The target was a LAGLIDADG endonuclease from Halobacteria: MVTDDLENDWRRPYAAGAFDWGGTLSASLRKKGSSKFGYEVVFEIRFKKASPEAVGLVDELCTDLGLNPKASVEERDDIGDQYEVRLTTRNDVRTFLEYVGPFLAARHEQAAILLEDVFPALDEGRHRTAEGMVEVASMLDRVQERGFQRGGSHKKYDAETVADDLGVSL

The starting design was a 74-residue minibinder: SIEEELEKLGVFEKIPLSKEIKEMLESAMKSLEKYNKGREELIFLVPLESGELFVYNVPKEEAEKFKKEVKKIL

The site centred on the target's helical stretch from W10 to W21, flanked by K49 to A54 and by the loop carrying F103. The binder laid its second helix along this surface, while its strand residues F12, I15, I43 and V55 gathered around target W10. All structures and binding outcomes here were computed rather than measured. Each round made one change to the parent sequence, meaning the best design up to that point.

The first round, S to E at position 27, likely gave a poorer binder than the parent sequence. The serine had rested against target G17 and hydrogen-bonded to its backbone. With glutamate there was no reliable model of the complex, perhaps because so close an approach left no room for a long, charged side chain.

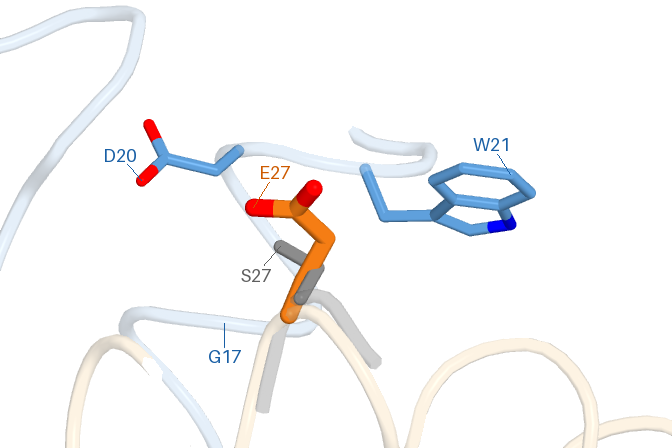
S to E at position 27, with the old side chain in gray, the new in orange, and target G17, D20 and W21 in blue. Here and below, any dashes link polar atoms that lie close in one sampled model; only those that persist from model to model count as bonds in the text.

With V to P at position 11, the predicted complex seemed more loosely bound. This loop valine had made no lasting contact with the target, so contacts did not explain why the variant's placement became uncertain. Proline may have distorted the backbone leading into binder F12 and E13, which both met target W10.

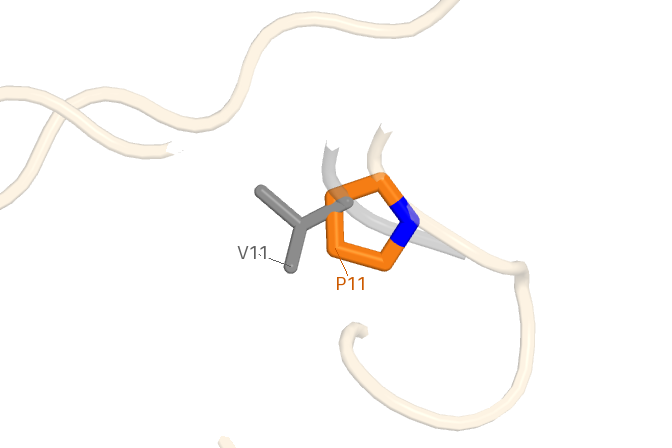
V to P at position 11, with no target residue near enough to draw.

The variant with S to T at position 31 was predicted to bind less strongly. Serine had fitted against target P13, A16 and F103, with hydrogen bonds to the backbones of G17 and F103. Threonine kept the hydroxyl but yielded no convincing binding mode, suggesting that even one extra methyl crowded this spot.

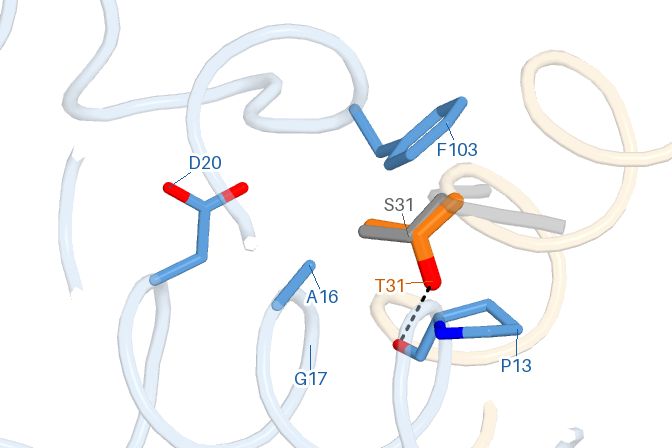
S to T at position 31, among target P13, A16, G17, D20 and F103.

For R to H at position 39, computed affinity came out behind the parent sequence. The loop arginine had hydrogen-bonded to target N8, despite lying near the positive charge of target R12. The histidine variant could not be placed with confidence, so arginine's reach may have been worth the repulsion.

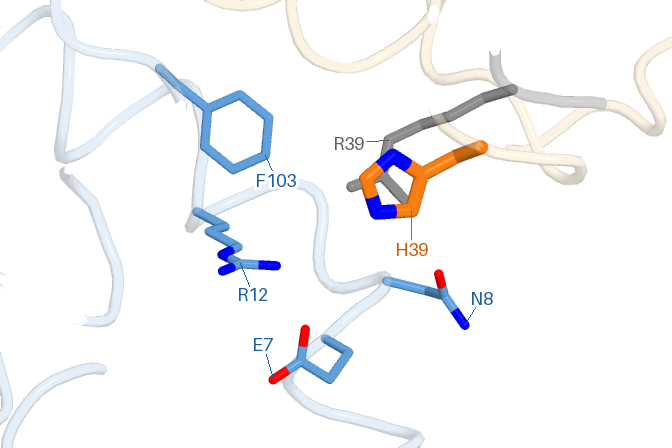
R to H at position 39, near target E7, N8, R12 and F103.

All told, L to K at position 45 made the modelled binding weaker. The leucine, on the second strand, had only grazed target W10, yet lysine left the pose in doubt. A charge here plausibly upset the binder's own packing or the hydrophobic cluster around that tryptophan. The starting design remained the parent sequence.

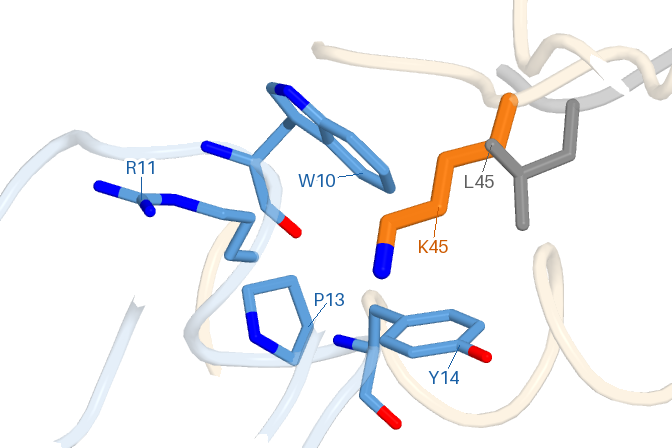
L to K at position 45, laid onto the earlier design's pose beside target W10, R11, P13 and Y14.

Predicted binding improved with S to D at position 18, and the change was carried forward. Both residues hydrogen-bonded from this loop to target S51, and the carboxylate may have been the better acceptor. The contacts did not fully explain the gain, however. Aspartate sat near the like charge of target E53, and hydrogen bonds were lost from binder E13 to target W10 and from binder E20 to the target S51 backbone.

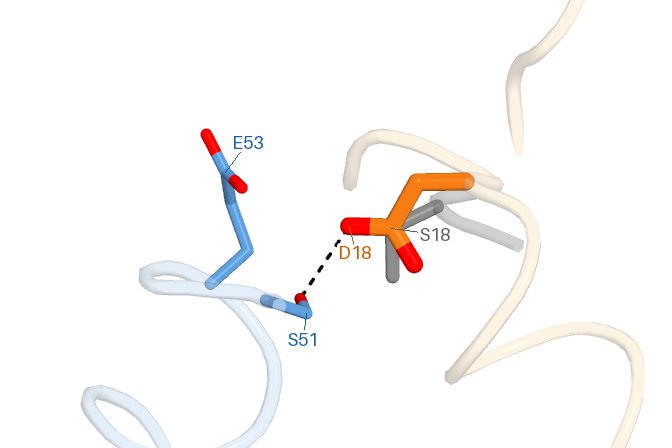
S to D at position 18, beside target S51 and E53.

L to V at position 32 gave what was predicted to be a far better binder, and it became the parent sequence. Valine leaned on target P13 as leucine had. Elsewhere, binder I43 now reached that proline too, and binder E13 regained its hydrogen bond to target W10. The shorter side chain probably let the helix and strands settle more closely onto the target.

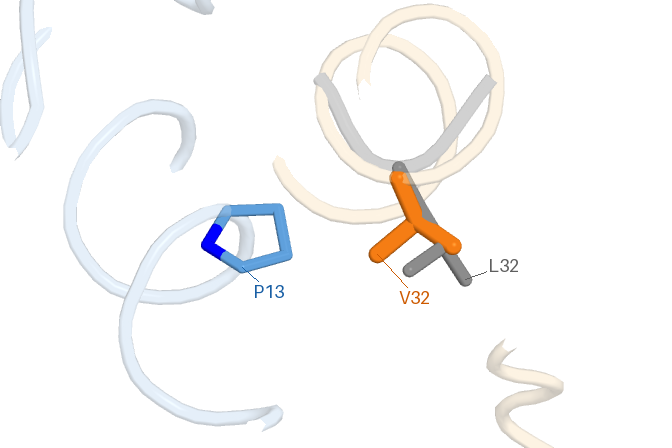
L to V at position 32, next to target P13.

With Y to Q at position 35, the modelled complex seemed far more loosely bound. Tyrosine had lain against target P13 and F103 while hydrogen-bonding to the backbone of target N8. Glutamine held no persistent contact, and the binder adopted a different pose. A flexible amide apparently could not stand in for the broad aromatic ring, and tyrosine stayed.

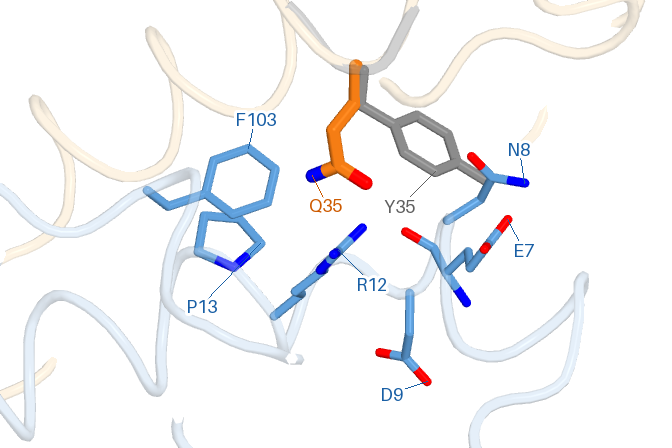
Y to Q at position 35, with the old binder laid onto the new pose near target N8, R12, P13 and F103.

The variant with A to L at position 28 was expected to bind much more strongly, and it took over as the parent sequence. Alanine had touched only target Y14, whereas leucine spanned Y14 and G17, probably filling the hollow left by glycine's lack of a side chain. Further along the helix, binder K34 gained packing against target L104 and binder Y35 against target R12, although binder I43 lost touch with target P13.

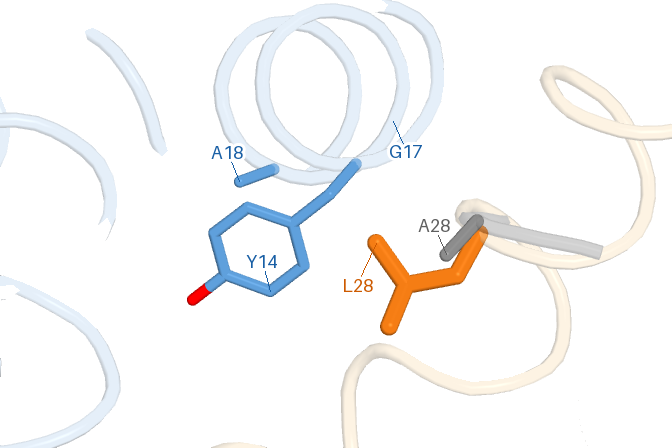
A to L at position 28, facing target Y14, G17 and A18.

For K to F at position 34, predicted affinity came out about even with the parent sequence, so lysine stayed. Phenylalanine kept the contacts with target F103 and L104 and added A105. The aliphatic part of lysine presumably already supplied the useful packing against this loop.

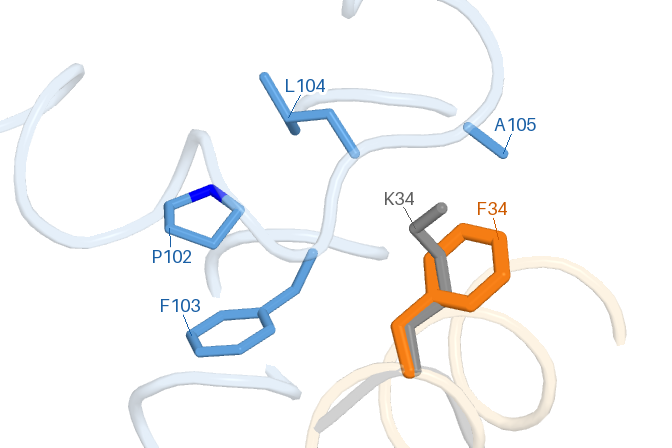
K to F at position 34, alongside target P102, F103, L104 and A105.

On balance, E to D at position 20 made no real difference to computed binding, and glutamate was retained. Near the start of the second helix, aspartate gave up packing against target A50 but kept the hydrogen bond to its backbone and added one to that of target S51. The loss and gain may have cancelled.

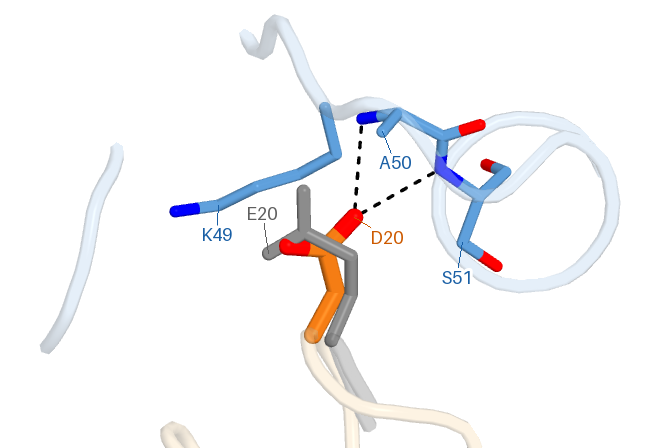
E to D at position 20, by target K49, A50 and S51.

Predicted binding was roughly preserved with E to V at position 23, leaving the parent sequence unchanged. Either side chain rested on target W21, which suggested that this contact needed some carbon surface but no particular charge.

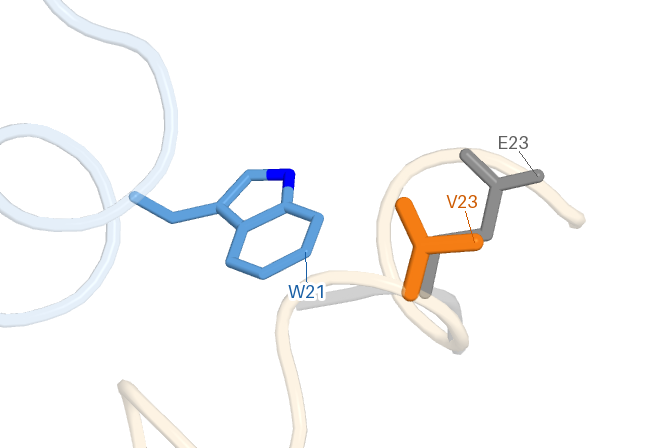
E to V at position 23, next to target W21.

I to L at position 21 likely made a poorer binder than the parent sequence. Isoleucine had sat against target E53 and A54, while leucine met target Y14 instead. Since the two are the same size, the branching seemed to matter, with isoleucine better shaped to hold that flank of the site. The change was dropped.

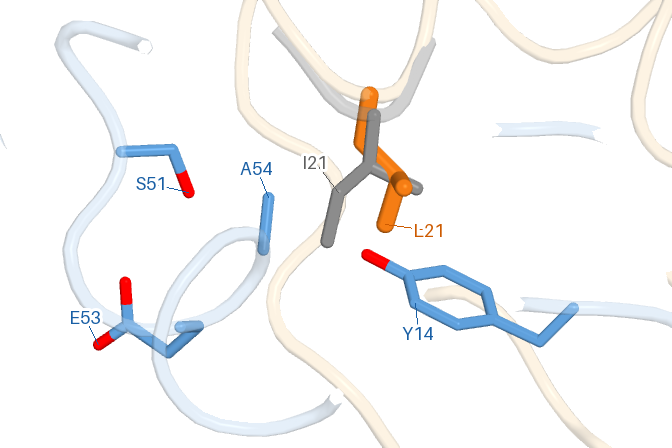
I to L at position 21, among target Y14, S51, E53 and A54.

With M to L at position 24, the computed complex seemed more loosely bound, and methionine stayed. It had reached into a pocket lined by target Y14, A18, W21 and F47. Leucine kept only A18 and W21, and binder E13 lost its hydrogen bond to target W10. A long, flexible chain probably threaded between the aromatic rings better than a forked one.

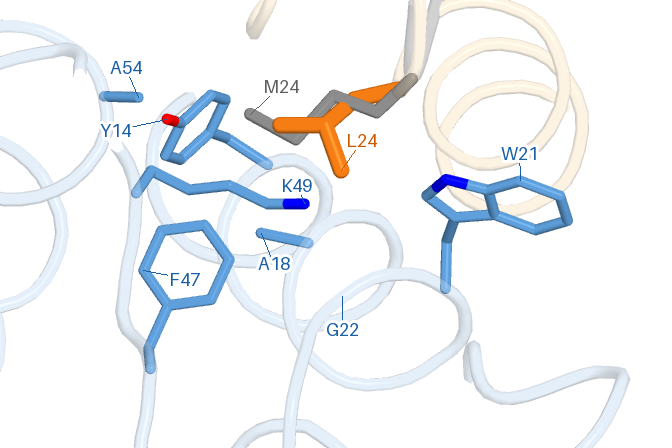
M to L at position 24, with surrounding target residues including Y14, A18, W21 and F47.

The variant with L to R at position 28 was predicted to bind far less strongly and was not kept. Where leucine had covered target Y14 and G17, arginine left no trustworthy pose. Burying a large, charged group on this mostly nonpolar patch was probably too costly.

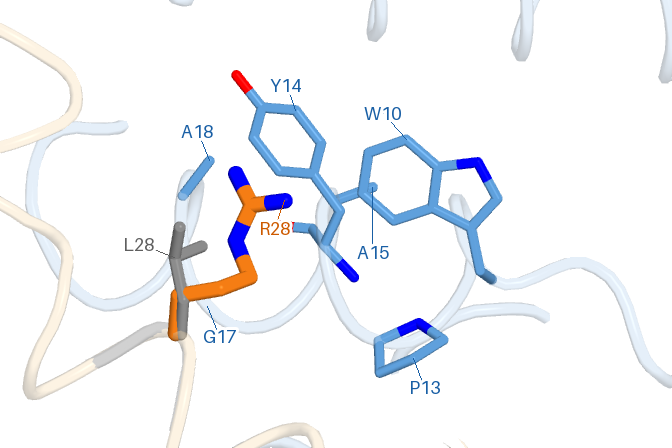
L to R at position 28, laid onto the earlier design's pose near target P13, Y14, G17 and A18.

The best design overall combined S to D at position 18, L to V at position 32 and A to L at position 28. It ranked far above the start in predicted binding, with a confidently modelled interface.

Its sequence was: SIEEELEKLGVFEKIPLDKEIKEMLESLMKSVEKYNKGREELIFLVPLESGELFVYNVPKEEAEKFKKEVKKIL

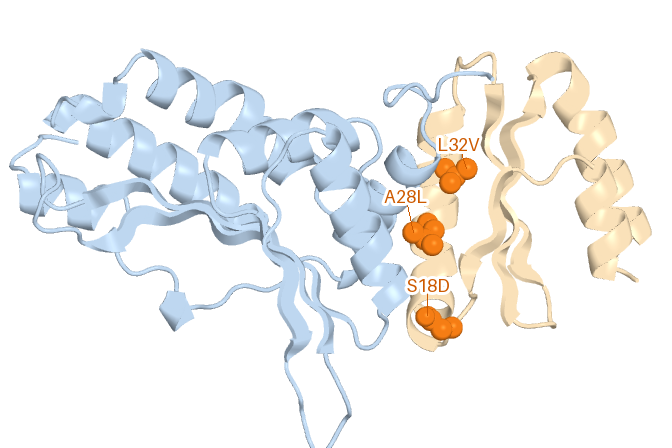
The whole final complex, with the target in pale blue, the binder in pale orange and the side chains that differ from the start as orange spheres.

The predictions favored a binder helix whose side chains were closely sized to the target surface. That meant leucine at 28 over target Y14 and G17, the smaller valine at 32 against target P13, methionine at 24 in the aromatic pocket and isoleucine at 21 by target A54. They favored serines at 27 and 31, where the helix met the target backbone, and tyrosine at 35 across target P13 and F103. Around this core, they preferred aspartate at 18 and arginine at 39 as hydrogen-bonding partners, with hydrophobic strand residues surrounding target W10. Binder positions 20, 23 and 34 tolerated the one alternative tried at each. The predictions argued against charged replacements at 27, 28 and 45, extra bulk at 31, leucine at 21, 24 or 32, proline at 11 and loss of the ring at 35.